A protein surface built from β-strands and loops sets a binder two chemical tasks at once. Exposed backbone groups need hydrogen-bond partners to replace the water they give up, while neighbouring apolar side chains need a close-fitting cover. The site considered here, on a DUF3244 domain-containing protein from Bacteroides, posed both tasks to a 113-residue nanobody. All structures and changes in binding described below were computed, and none was measured.

Target sequence: MKGLWDNIGIERSLPTIPISAYLSGNFIHIQNDKPDCDITIRIICPTTGETQYQQMIPETATANILIPISNLPSGTYLLELTGPGNRHLEGNFHK

Starting nanobody: EVQLVESGGGVVQPGGSLRLSCVASRIIVSLHYMAWYRQTPGNQRDWLATIMPSGEPIYADSVKGRFTVSRDNAKNTVYLQMNSLRPEDTALYYCRDLNRNYWGQGTLVTVSS

Folding the sequences together gives this model.
């Protein structure tokens, strides 16, 4: 598991993180409270390393991102978000 | 919509152990900062532990060495392993999503002889 989205001004007990991720049946919804860069999204099969989904989302469209996953077989996947300045956030989800 | 459901609380003797679970709906816990808090009557909720998206834990000094936060991403579940329990650990224990400030309803832990 990697990374923090850049989080300037973190207080000791409550970091400020603009990215949230939700899973709802056939979609992943990413909510971004502070759009400030382009985001590349990948869904990766962790056992094979194969990319199942890849899209670059321009900064102006990153506030709410819907990723259709209805065609993914059931299983565990890695969701990866990358951006400029070595920004990186990843986590597993199960469909 | 979003629900955090804690479980695993109960009555144990001093020196005992419990593992609490927090099952989340809708949010992907592996991409959020997830935390455990506890509350005694008449007091504010006290922070205990946070697990970061990276998997790295951080702990309050009062529980360091006795409590371990962990997560099972396939089950979308966060855990708090509590060892060497003391009567002062008696409290209502809450799971919290720090990204969106969602709270669970809590699970009661009672440590008494």
């Amino acid at each position: 598991m990697k990374g923090l989205w850049d989080n300037i001004g973190i207080e000791r007990s409550l970091p400020t993180i603009p990215i949230s991720a939700y899973l709802s049946g056939n979609f992943i919804h990413i909510q971004n409270d502070k759009p400030d860069c382009d985001i590349t999204i990948r869904i990766i099969c962790p056992t094979t390393g194969e990319t199942q989904y890849q899209q670059m989302i321009p900064e102006t469209a990153t506030a709410n991102i819907l990723i259709p996953i209805s065609n993914l077989p059931s299983g565990t996947y890695l969701l990866e978000l990358t951006g400029p300045g070595n920004r990186h956030l990843e986590g597993n989800f199960h469909k | 919509e979003v629900q955090l459901v804690e479980s695993g609380g109960g009555v144990v003797q001093p020196g005992g152990s419990l593992r609490l679970s927090c099952v989340a709906s809708r949010i992907i816990v592996s991409l959020h900062y997830m935390a455990w808090y506890r509350q005694t009557p008449g007091n504010q909720r006290d922070w205990l532990a946070t697990i970061m998206p990276s998997g790295e834990p951080i702990y309050a000094d009062s529980v360091k060495g006795r409590f371990t936060v962990s997560r099972d991403n396939a089950k979308n579940t966060v855990y708090l392993q509590m060892n060497s329990l003391r009567p002062e650990d008696t409290a209502l224990y809450y799971c919290r999503d720090l990204n969106r400030n969602y709270w669970g309803q809590g699970t009661l832990v009672t440590v008494s002889s």

Residues are numbered sequentially along each chain, not by an antibody scheme. In the starting model, the binder's CDR1 lay along the target strand bearing A21, Y22 and L23 and reached across to target L79 and L89. CDR2 also touched target L89, while CDR3 met target I17, I19, S20, Q31 and D33. Each variant was made from, and compared with, the best design so far, called the parent.

Applied to the starting binder, S54W+R100Y was predicted to be strongly detrimental to binding. S54, in CDR2, had only grazed the target's N-terminus, whereas R100, in CDR3, had hydrogen-bonded to target S20, rested against Q31 and formed a salt bridge with D33. The variant could not be placed reliably on the target. Tyrosine cannot supply that salt bridge, but the bulky tryptophan may also have contributed.

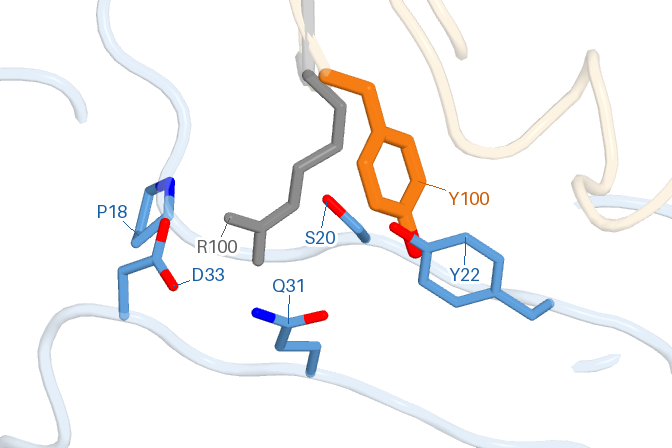
R100Y overlaid on the parent's pose near target S20, Q31 and D33, with the old side chain gray, the new one orange and target residues blue. Throughout, dashed lines are the polar contacts of just the one model drawn; the discussion ignores those that don't recur across predictions.

Relative to the parent, S30V made the nanobody a much poorer predicted binder, with no dependable bound model. This CDR1 serine had lain against target G91 and hydrogen-bonded to the backbone of N92. Valine has no hydroxyl, so it probably left that backbone group unpaired while crowding the strand with its branched side chain.

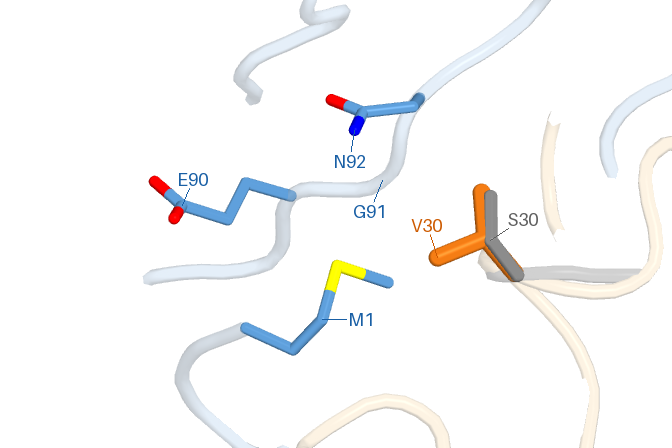
S30V overlaid on the parent's pose beside target E90, G91 and N92.

With R26G+R100H, the computed affinity fell, and the binding geometry became uncertain. R26, in CDR1, had made a main-chain hydrogen bond with target L23. Glycine can make the same bond but may loosen the loop, and histidine, short and mostly uncharged, is a doubtful substitute for arginine opposite target D33. The two effects could not be separated.

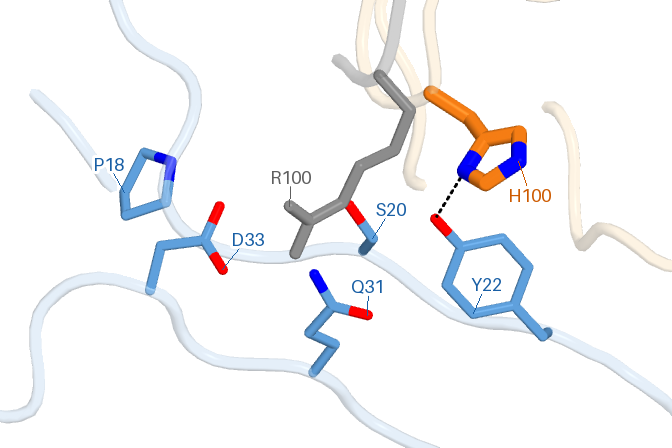
R100H with target S20, Y22, Q31 and D33.

In CDR2, P53D was predicted to be highly detrimental to binding. The proline had packed against target L89. Although no trustworthy complex emerged, a reasonable inference is that a carboxylate suited this apolar contact badly, and that the loop missed the proline ring's restraint on its backbone.

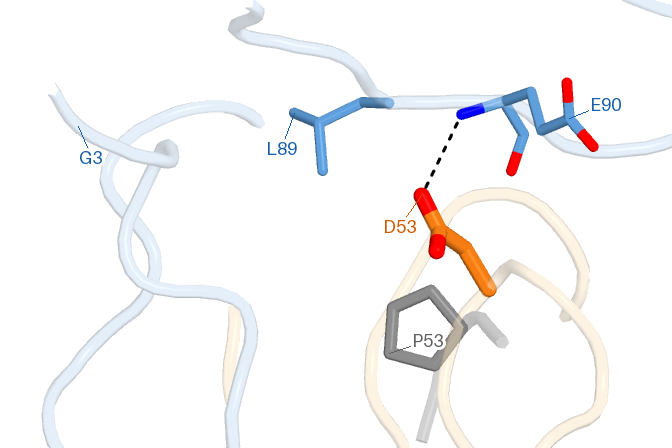
P53D with target G3, L89 and E90.

Compared with the parent, R100E gave a poorer predicted binder, whose position on the target was unresolved. Here the CDR3 position was changed alone. Reversing its charge would replace the salt bridge to target D33 with repulsion between like charges, the likely cause of the loss.

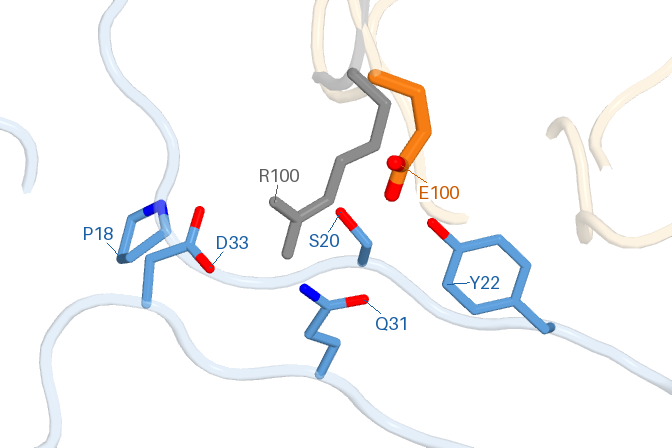
R100E overlaid on the parent's pose near target S20, Q31 and D33.

With P53V, the modelled affinity dropped sharply, and again no reliable pose was found. Valine is apolar and close to proline in size, so hydrophobicity alone was evidently not enough beside target L89. Taken with the aspartate result, this suggested that the ring's shape, or its hold on the CDR2 backbone, mattered.

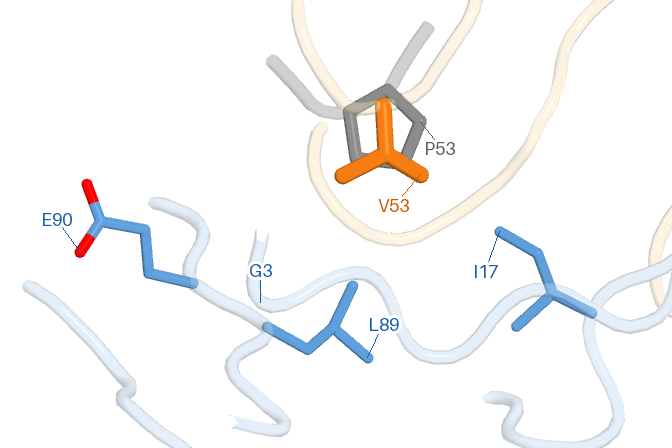
P53V with target G3, I17, L89 and E90.

Applied to CDR1, H32R was predicted to be detrimental to binding. The histidine had rested on target S20 and hydrogen-bonded to the backbone of A21. Arginine also donates hydrogen bonds, but from the end of a long, flexible chain that may overshoot so near a partner. The modelled complex was too uncertain to confirm this.

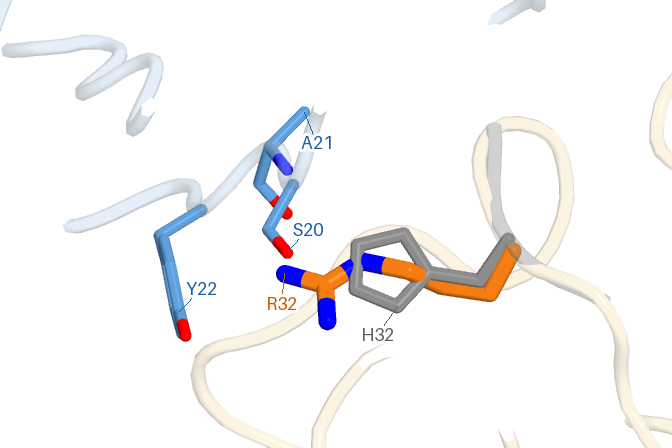
H32R overlaid on the parent's pose beside target S20, A21 and Y22.

Relative to the parent, S54Y made the nanobody a better predicted binder. Where the CDR2 serine had scarcely reached target M1, K2 and G3, tyrosine packed against K2, G3 and I8. The ring appeared to fill unused space at the rim of the interface. An aromatic residue could therefore fit here, although this did not establish that the earlier tryptophan had been harmless. S54Y was carried forward.

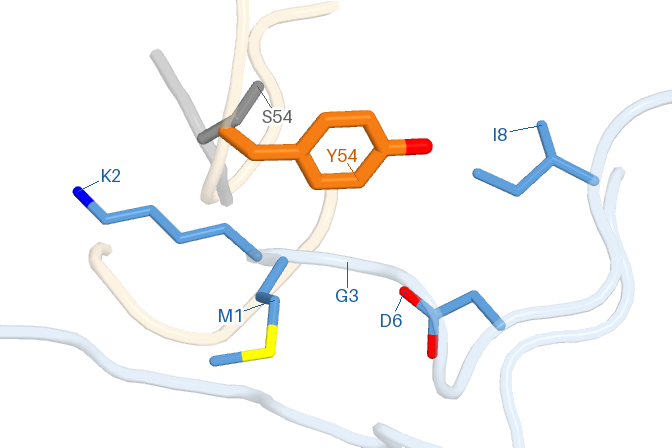
S54Y with target M1, K2, G3, D6 and I8.

With N99L, the computed affinity of this new parent fell steeply, leaving no credible bound arrangement. The CDR3 asparagine had packed on target I17 and hydrogen-bonded to the backbone of I19. Leucine is similar in size and might still cover I17, but it lacks the amide, which suggested that the hydrogen bond was the more valuable interaction.

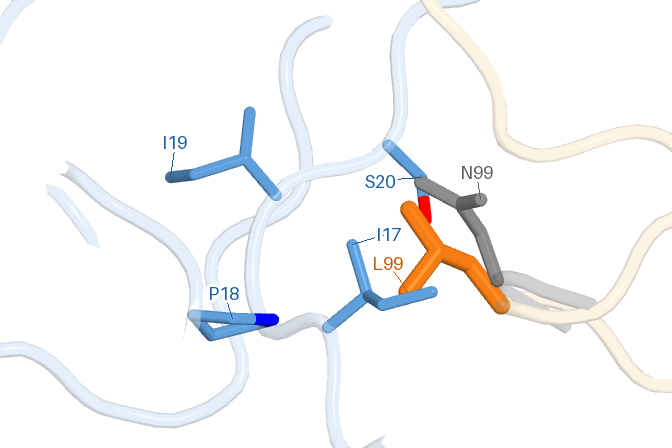
N99L overlaid on the parent's pose near target I17, P18, I19 and S20.

In CDR1, L31T was predicted to be severely detrimental to binding. The leucine had sat among target A21, L79, L89, E90 and G91, in a largely apolar patch spanning several strands. The variant's contacts could not be established, but the shorter threonine would be expected to underfill the patch and bring a hydroxyl into greasy surroundings.

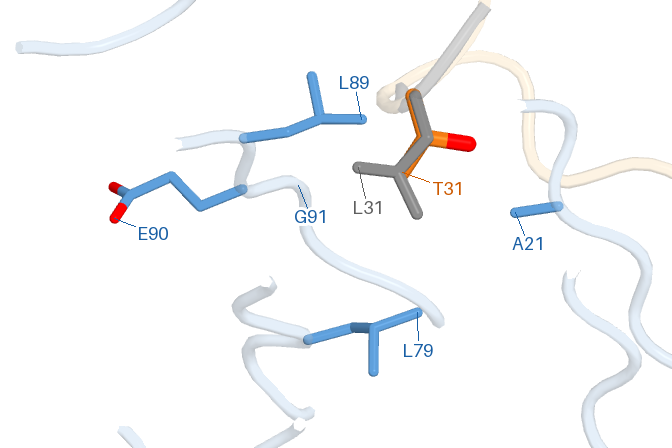
L31T overlaid on the parent's pose among target A21, L79, L89, E90 and G91.

Compared with the parent, Y33Q+R100K gave a better predicted binder. In the parent, Y33 of CDR1 had hydrogen-bonded to target D6 and packed on D6, I8 and I17; the glutamine lay against target T16 and I17 instead. Lysine at position 100 kept the salt bridge to target D33 and the hydrogen bond to Q31, but gave up arginine's contacts with S20. Elsewhere, binder P53 and Y54 gained contact with target I17 while binder N99 lost it, and binder I58 reached target L14. The smaller residue at 33 may have let the target loop settle against CDR2, but neither mutation was tested alone. Both were retained.

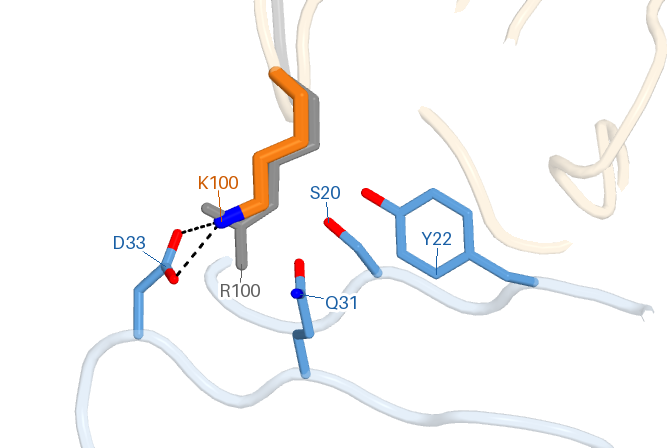
R100K with target S20, Y22, Q31 and D33.

With Q33N+Y102I, the modelled affinity fell a long way, and the complex was no longer well defined. Asparagine is one methylene shorter than glutamine and may have failed to reach target T16 and I17. Y102, in CDR3, had only brushed target Y22, though it could have been supporting its own loop. Either mutation might have been responsible.

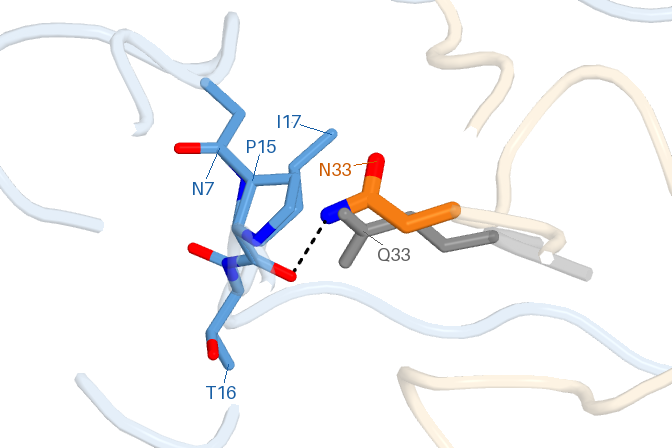
Q33N with target N7, P15, T16 and I17.

Applied to this parent, P53W was predicted to be strongly detrimental to binding, and yielded no reliable pose. The CDR2 proline now touched both target I17 and L89, where an indole may have been too large. Since charged, small apolar and aromatic replacements had all fared badly, loss of proline's particular geometry was the simplest shared explanation.

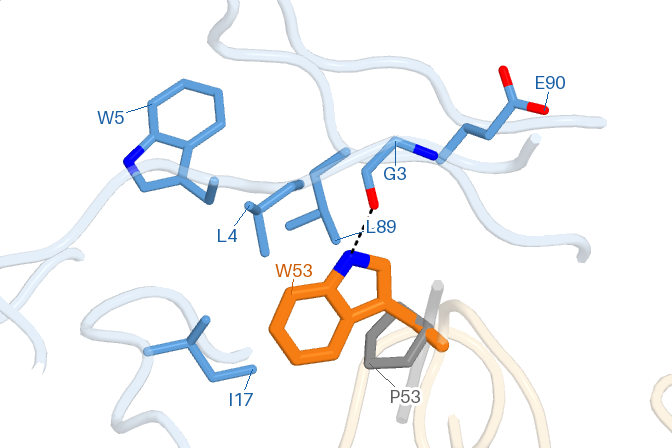
P53W with target G3, L4, W5, I17, L89 and E90.

Relative to the parent, R26L made the nanobody a better predicted binder. This CDR1 position kept its main-chain hydrogen bond with target L23, and leucine added packing against target S24, while binder I58 lost touch with target L14. Arginine's charge thus seemed dispensable, and a compact side chain apparently offered a contact that neither arginine had made nor glycine could. R26L joined the parent.

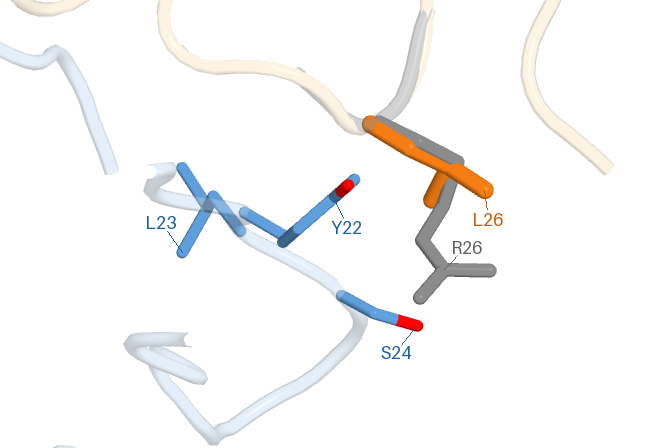
R26L with target Y22, L23 and S24.

With I27V+L31Y, both in CDR1, the computed affinity dropped markedly, and the binder could not be positioned with confidence. Valine would trim the side chain that had packed on target Y22, and tyrosine would push a large, polar-tipped ring into the patch around target A21 and L79. Together with L31T, this was consistent with a space suited to leucine, although I27V may have shared the blame.

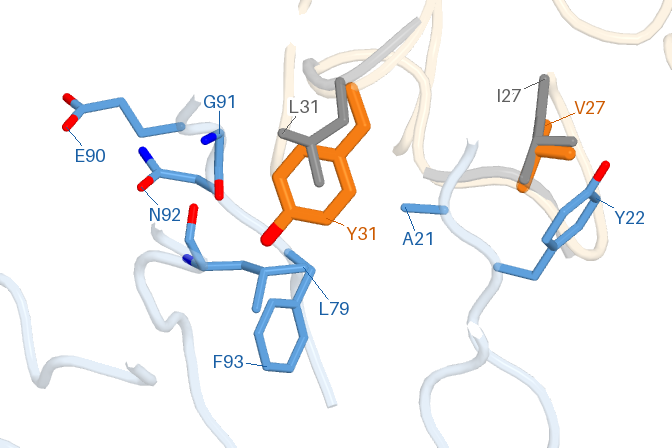
I27V+L31Y overlaid on the parent's pose near target A21, Y22, L79, G91 and F93.

In CDR3, N99S was predicted to be very detrimental to binding, with no dependable model of the complex. The asparagine's remaining contact had been its hydrogen bond to the backbone of target I19. Serine is polar but probably too short to reproduce it. Leucine had offered size without polarity and serine polarity without reach, so the position appeared to need both.

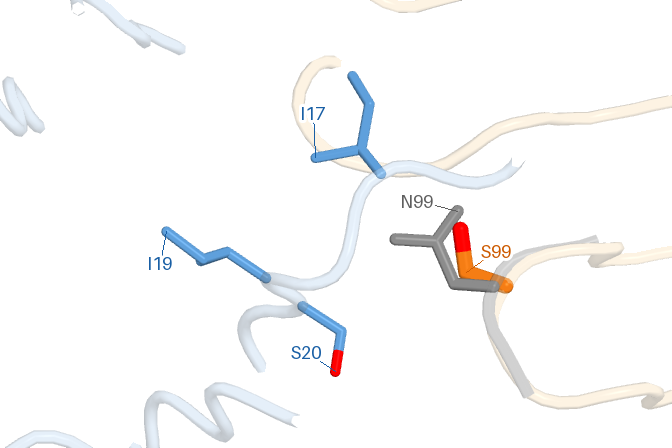
N99S with target I17, I19 and S20.

The best design overall carried R26L+Y33Q+S54Y+R100K and was predicted to bind far better than the starting nanobody, although its modelled interface was only moderately certain.

Final nanobody: EVQLVESGGGVVQPGGSLRLSCVASLIIVSLHQMAWYRQTPGNQRDWLATIMPYGEPIYADSVKGRFTVSRDNAKNTVYLQMNSLRPEDTALYYCRDLNKNYWGQGTLVTVSS

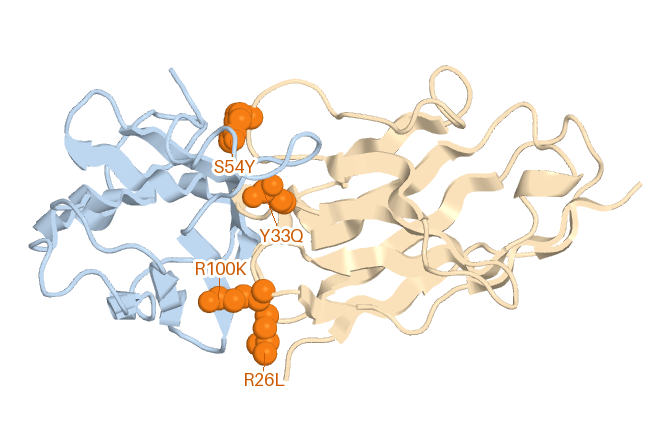
The whole final complex, with the target pale blue, the binder pale orange and the side chains that differ from the start as orange spheres.

The predictions favored a binder whose CDR1 followed the target's strand closely. Binder positions 26 and 28 paired through their backbones with target L23 and A21, while I27 and the unmutated I28 covered target Y22 and, in the case of I28, F93. Leucine was preferred at 31, against target A21, L79 and L89. Around this core, the models favored polar side chains of the right length to meet the target's backbone: serine at 30 for N92, histidine at 32 for A21 and asparagine at 99 for I19. They also favored proline at 53, against target I17 and L89, and a positive charge at 100, facing target D33.

The predicted gains lay toward the rim, with leucine at 26 on target S24, tyrosine at 54 finally resting on target G3 and I17, and glutamine at 33 on target P15 and I17, the last supported only in combination with lysine at 100. The predictions argued against apolar replacements at 30 or 99, arginine at 32, an acid opposite target D33, a smaller polar or bulky aromatic residue at 31, and every tested replacement of the proline at 53.